Client: The target is a bacterial CHAP domain-containing protein.

Target sequence: MPYDGASAASYADSHAQPDSTGECAKYVRRAIEWGGISLPRTRYAKDYGPILKAAGFRAALGAPRKGDVIVIQPAPGHPAGHMAIYDGAHWISDFKQRHGFYPDPAYRNAQPSYEIYRHD

Starting minibinder: MREKVDAAASVVKSFIEGEGFEVDPEDNIIDGKPAQNLDVLKDGDLVFAVLIRVDGSDRLLARVNVAPKYRRAYAEIHAKVRALANRMTGLLN

Predicted starting complex, target first:
Amino acid sequence: MPYDGASAASYADSHAQPDSTGECAKYVRRAIEWGGISLPRTRYAKDYGPILKAAGFRAALGAPRKGDVIVIQPAPGHPAGHMAIYDGAHWISDFKQRHGFYPDPAYRNAQPSYEIYRHD
Amino acid sequence: MREKVDAAASVVKSFIEGEGFEVDPEDNIIDGKPAQNLDVLKDGDLVFAVLIRVDGSDRLLARVNVAPKYRRAYAEIHAKVRALANRMTGLLN
Repeated sequence: MPYDGASAASYADSHAQPDSTGECAKYVRRAIEWGGISLPRTRYAKDYGPILKAAGFRAALGAPRKGDVIVIQPAPGHPAGHMAIYDGAHWISDFKQRHGFYPDPAYRNAQPSYEIYRHD
Repeated sequence: MREKVDAAASVVKSFIEGEGFEVDPEDNIIDGKPAQNLDVLKDGDLVFAVLIRVDGSDRLLARVNVAPKYRRAYAEIHAKVRALANRMTGLLN
């Protein structure tokens, strides 16, 4: 099934809230589904890597491209991890992130591991 | 302006539900102005969405966006929803 990463990013842009809601995985999963790829639900953002790979996403290196998805492992106080989708300028989760793919100071300080996924 | 967004969204939501779809509404704020997304589902799938928002000139806008997977399905419903949304924003502006 082709993935329309531009449409997924557009969905994410139109649904991003002004501030974090605590539901980043839900927003990103819905954006990916809007883009044409159905994903099983799981409780935590941190667990989506294998799900994305099974759905045909591959690890991406280099500059992010519109429709790419990042999965970030937990930071202190954030046991679920984090997800976001790239819109060509910003990483979008349940809100538009102002300072790169790490969503807040706890993540930026801890710098947990991450992987960027792309579907061709 | 929130009241106008809600009024338009309520009418559009009721129409869509009457056509046999599920609607998942969500309030938002876009560029400091009130908005509401109406995500429309059929059998659990996102099929289209209606964004009702206020622009920088305090005018009410509506957009109907169709999920790529359903671009060709439900075309008559998309047209009716676009017409209704445009009528509601016109009446409330």

Consultant: All structures and binding outcomes here are computed, not measured.

Client: For the first trial, tell me plainly whether A49E+A67P helps or harms binding.

Consultant: It harms predicted binding severely. Both binder alanines, A49 on strand 3 and A67 in a loop, rest against target W34, and the variant cannot be placed reliably. A charge beside that ring or a loop constrained by proline could be responsible. The starting design remains the current lead.

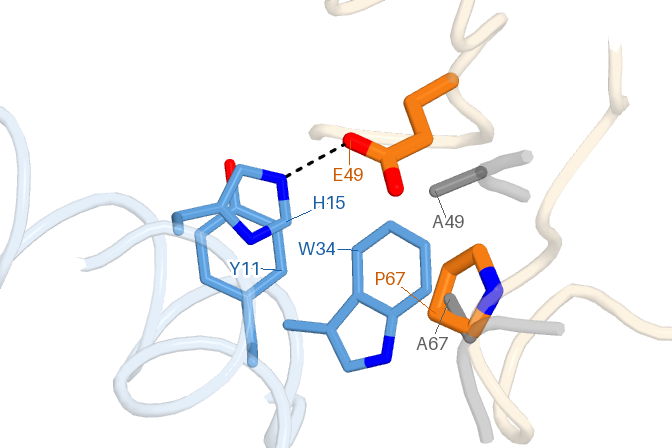
A49E+A67P near target Y11, H15 and W34, with old side chains gray, new ones orange and target residues blue. Only one of the repeated predictions is pictured each time, with dashes for its possible hydrogen bonds; the text goes by what most predictions agree on, which may be fewer bonds.

Client: Is it true that N37F+V54A would leave binding unaffected?

Consultant: No, predicted binding drops sharply. On strand 2, binder N37 hydrogen-bonds to the backbone of target S14 and lies against target H15. Phenylalanine touches both but cannot make that bond. This may outweigh a new salt bridge from binder D39 to target R30, though V54A, without steady target contact, could also affect the fold.

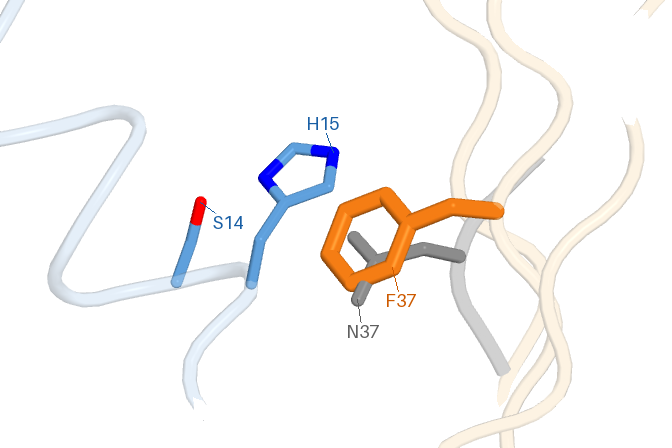
N37F beside target S14 and H15.

Client: Is A49S+V66A bad news for binding?

Consultant: Yes, it is predicted to bind worse. Binder position 49 still meets target W34, and position 66 on strand 4 still only grazes it, so the contacts do not explain the decline.

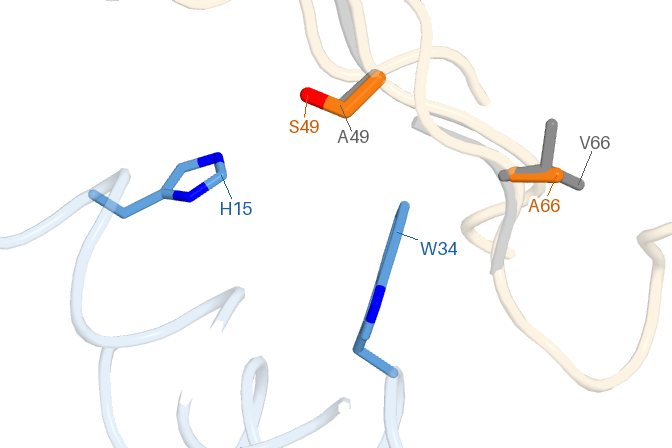
A49S+V66A with target H15 and W34.

Client: Would you expect I29L+A49M to help engage the target?

Consultant: No, it should hinder engagement greatly. On strand 1, binder L29 makes fuller contact with target P18, while M49 reaches beyond target W34 to Y11 and H15. The salt bridge from binder D39 to target R30 appears too. Methionine may be too bulky here, but the added contacts themselves do not explain the loss.

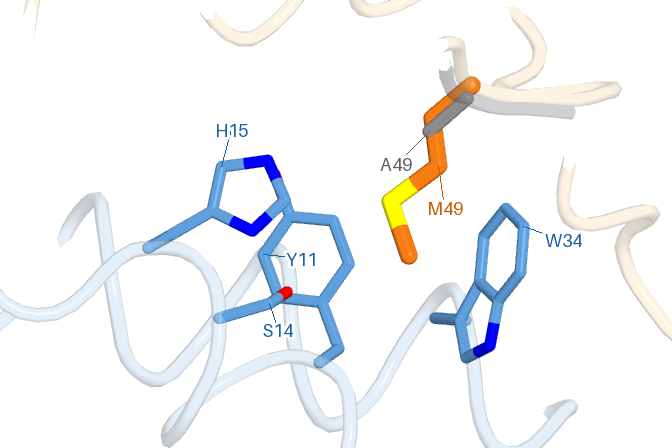
A49M among target Y11, S14, H15 and W34.

Client: How does N28E alter recognition of the target?

Consultant: Predicted recognition worsens greatly. Binder N28, on strand 1, hydrogen-bonds to the backbone of target A16 and nestles against Q17. With glutamate, no dependable arrangement emerges. It is longer, charged and lacks the amide hydrogens of asparagine, so it probably suits that backbone poorly.

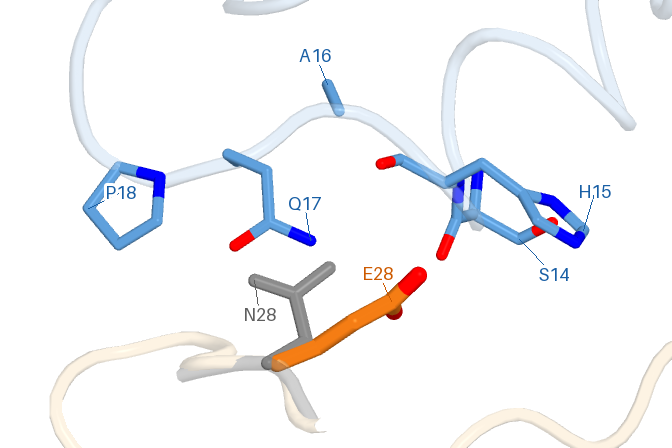
N28E laid onto the earlier design's pose, beside target S14, H15, A16, Q17 and P18.

Client: State how N37D+V66L alters the interaction.

Consultant: The modelled interaction is greatly diminished, and the binder's placement becomes uncertain. Aspartate keeps the shape of binder N37 but cannot donate a hydrogen bond to the backbone of target S14. That is a plausible cause, although V66L, at the fringe of target W34, may contribute.

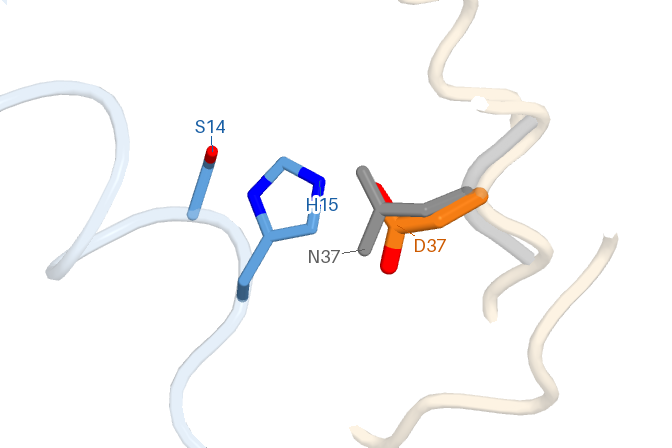
N37D laid onto the earlier design's pose, beside target S14 and H15.

Client: Does D39W help or harm binding?

Consultant: It does great harm in the prediction. Binder D39, on strand 2, sits against target Y11 and H15 and hydrogen-bonds to both. The variant has no convincing bound position, suggesting that a large ring cannot stand in for this compact hydrogen-bond acceptor.

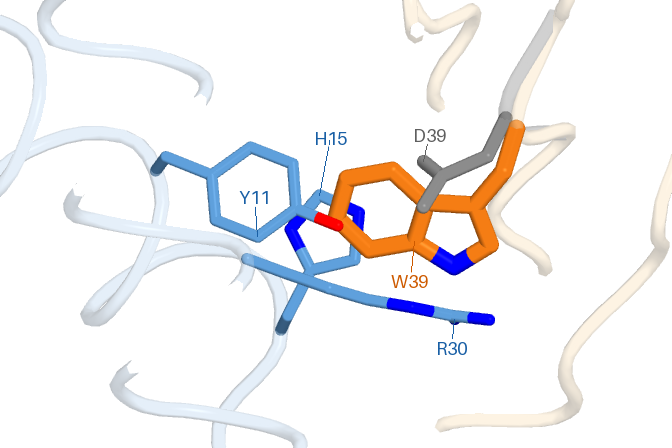
D39W overlaid on the earlier design's pose, with target Y11, H15 and R30.

Client: Would N28M leave binding unaffected?

Consultant: No, expected binding falls steeply, with no trustworthy docking. Methionine cannot reproduce the hydrogen bond from binder N28 to the backbone of target A16. Since both neutral methionine and charged glutamate fail, extra length or the missing amide is a likelier cause than charge alone.

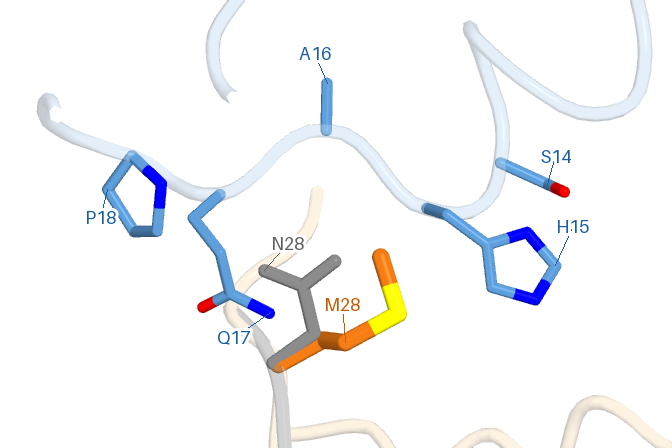
N28M overlaid on the earlier design's pose, with target S14, H15, A16, Q17 and P18.

Client: Is D39G bad news?

Consultant: Yes, very bad news for predicted binding. Glycine removes the side chain that bonds to target Y11 and H15, and the complex becomes uncertain. Crowding cannot explain both this and the tryptophan result, which points to the aspartate's own interactions.

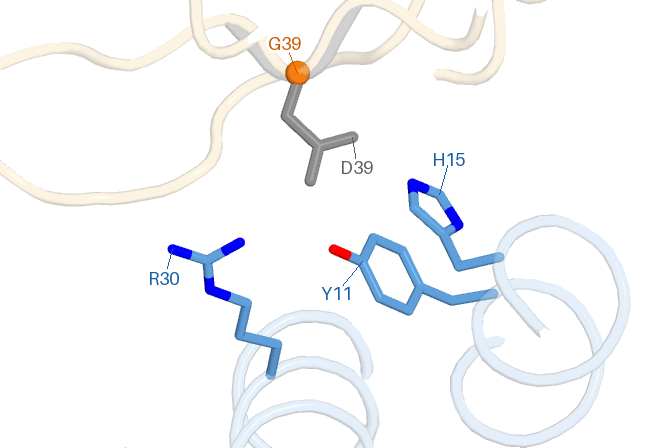
D39G laid onto the earlier design's pose, near target Y11, H15 and R30.

Client: Would you expect N37E to help?

Consultant: No, it should hinder engagement badly. No reliable binding position is found. Like phenylalanine and aspartate, glutamate cannot donate the hydrogen bond that binder N37 appears to give the backbone of target S14, and here no accompanying replacement clouds the result.

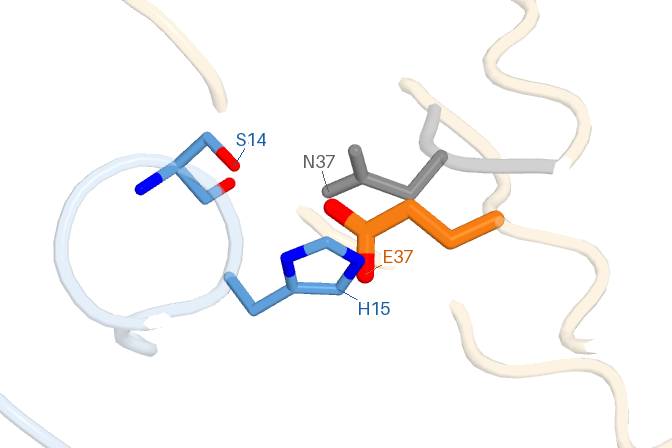
N37E next to target S14 and H15.

Client: How does E26I alter recognition?

Consultant: Predicted recognition improves, and this becomes the current lead. On strand 1, binder E26 hydrogen-bonds to target Q17 and Y27 and leans on Y27, whereas isoleucine only brushes those residues, H15 and R30. Elsewhere, binder D24 and D39 gain salt bridges to target K26 and R30 respectively, and binder N28 gains a bond to the backbone of target H15. Binder P68 loses contact with target D4.

Removing a carboxylate that is costly to strip of water may let its neighbours settle better. Some of these gains also appear in losing variants, so they cannot be the whole explanation.

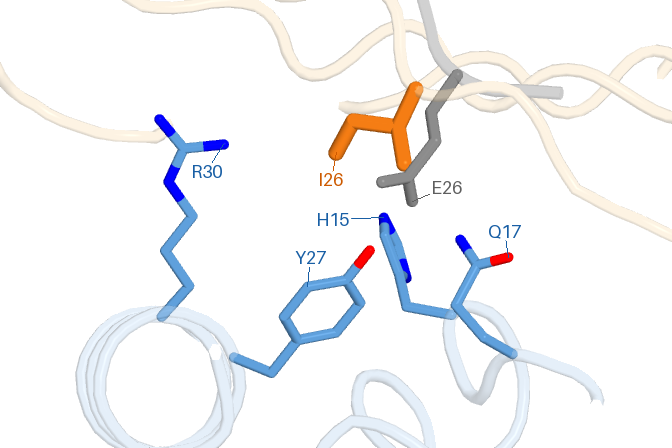
E26I among target H15, Q17, Y27 and R30.

Client: State how adding L41F+D45R alters the interaction.

Consultant: The computed interaction is enhanced, so both join E26I in the current lead. On strand 2, binder L41 scarcely reaches target R30, while phenylalanine lies against it, and aromatic rings pair well with arginine's flat, positive group. On strand 3, D45R removes a negative charge near target E33, although the arginine makes only glancing contact. Either replacement, or both, could supply the gain.

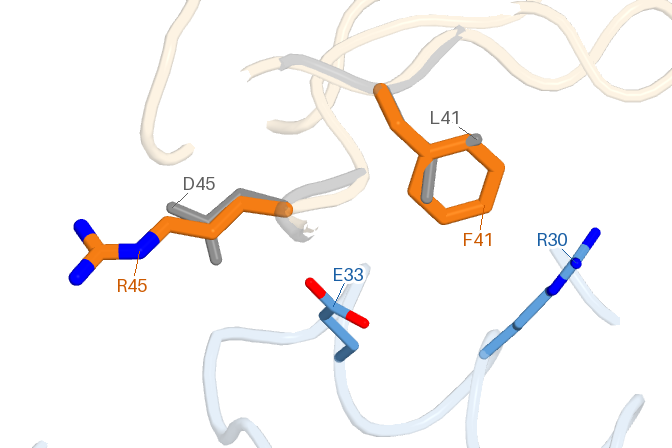
L41F+D45R with target R30 and E33.

Client: Tell me plainly whether D27E+R45G helps or harms.

Consultant: Neither, really: predicted binding is about the same, and the current lead stays. Binder position 27, on strand 1, bonds to target Q17 through its own backbone, which glutamate preserves. Glycine at 45, like arginine, hardly meets target E33. This hints that any benefit of D45R comes from removing the acid.

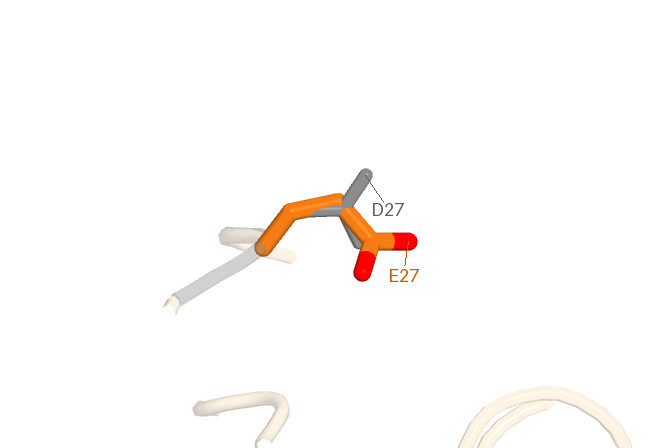
D27E, with no target residue close enough to be drawn.

Client: Is it true that F48R+A67I would leave binding unaffected?

Consultant: No, modelled binding drops heavily. Binder position 48, on strand 3, still skims target W34, and I67 rests on that ring as alanine does. However, binder N37 loses its bond to target S14, and binder L46 and P68 lose contact with target Y11 and S7 respectively. Added bulk or charge may shift the binder, but neither replacement is isolated.

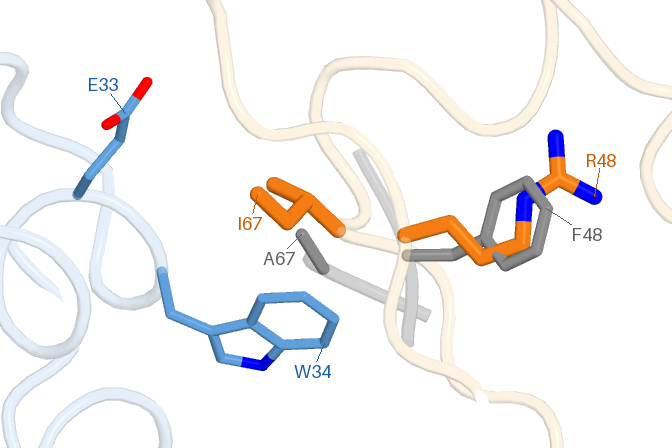
F48R+A67I near target E33 and W34.

Client: Is L46V+P68S bad news for binding?

Consultant: Yes, the prediction is far worse. Binder L46, on strand 3, spans target Y11, R30, E33 and W34. The shorter valine reaches only E33 and W34 and loses a backbone hydrogen bond to E33. In the loop, P68S trades packing against target S7 and W34 for a backbone bond with W34 and contact with G35.

Binder D24 also loses target K26, and binder N28 its bond to target H15. New contacts, including a salt bridge from binder R71 to target D4, apparently cannot compensate.

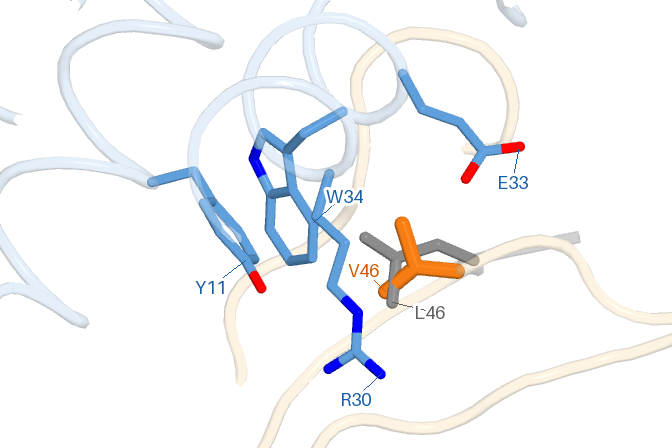
L46V among target Y11, R30, E33 and W34.

Client: Would you expect N28H+I29L to help engagement?

Consultant: No, it should hinder it greatly. Histidine touches target H15 but gives up the asparagine's bonds to the H15 and A16 backbone and its contact with Q17. Binder position 29 meets target P18 either way. The lost bonds are the likelier cause, consistent with the other N28 replacements, though I29L may contribute.

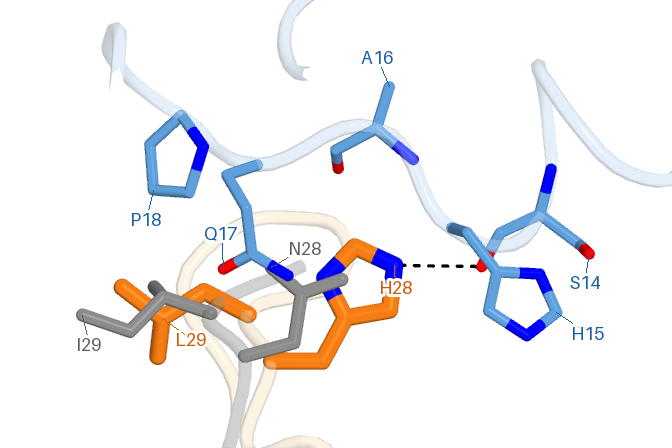
N28H+I29L beside target S14, H15, A16, Q17 and P18.

Client: How does D39H alter recognition?

Consultant: Predicted recognition worsens drastically, leaving no credible bound arrangement. In the current lead, binder D39 hydrogen-bonds to target Y11 and H15 and pairs with R30. Histidine can form hydrogen bonds but is larger and lacks the negative charge, so polarity alone seems insufficient.

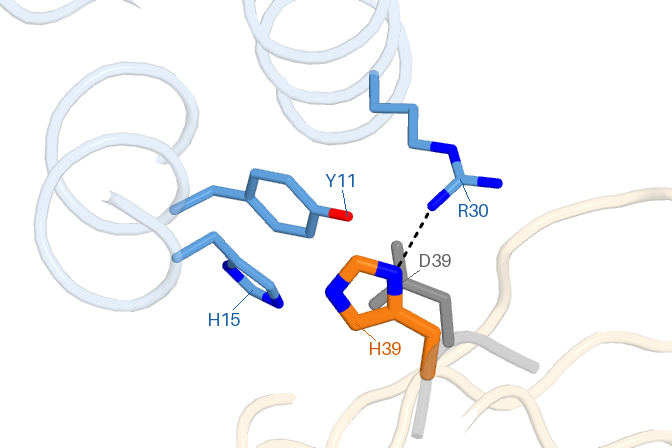
D39H with target Y11, H15 and R30.

Client: Which design ranks best overall?

Consultant: The one carrying E26I+L41F+D45R, which is predicted to bind far better than the start.

Its sequence: MREKVDAAASVVKSFIEGEGFEVDPIDNIIDGKPAQNLDVFKDGRLVFAVLIRVDGSDRLLARVNVAPKYRRAYAEIHAKVRALANRMTGLLN

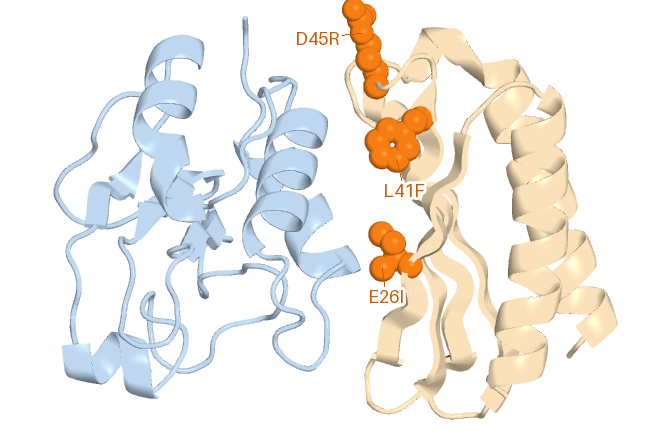
The whole final complex, with the target pale blue, the binder pale orange and side chains that differ from the start as orange spheres.

Client: What does this target want from a binder?

Consultant: The predictions most clearly favor short, precisely matched polar side chains: asparagines at binder positions 28 and 37 for the target backbone from S14 to A16, and aspartate at 39 for target Y11, H15 and R30. Binder D24 adds salt bridges to target K26 and R30, though no trial varies it.

Around target W34, they favor keeping the binder's compact patch of A49, N65, A67 and P68, with leucine's reach at 46. They also favor isoleucine over glutamate at binder position 26, and an aromatic ring at 41 together with a non-acidic residue at 45. The evidence for the W34 patch and for 41 and 45 comes from paired replacements, so it is less specific.

Binder positions 27 and 45 appear to tolerate some variation. The predictions argue against replacing binder N28, N37 or D39, adding bulk or charge beside target W34, or assuming that more contact means better binding.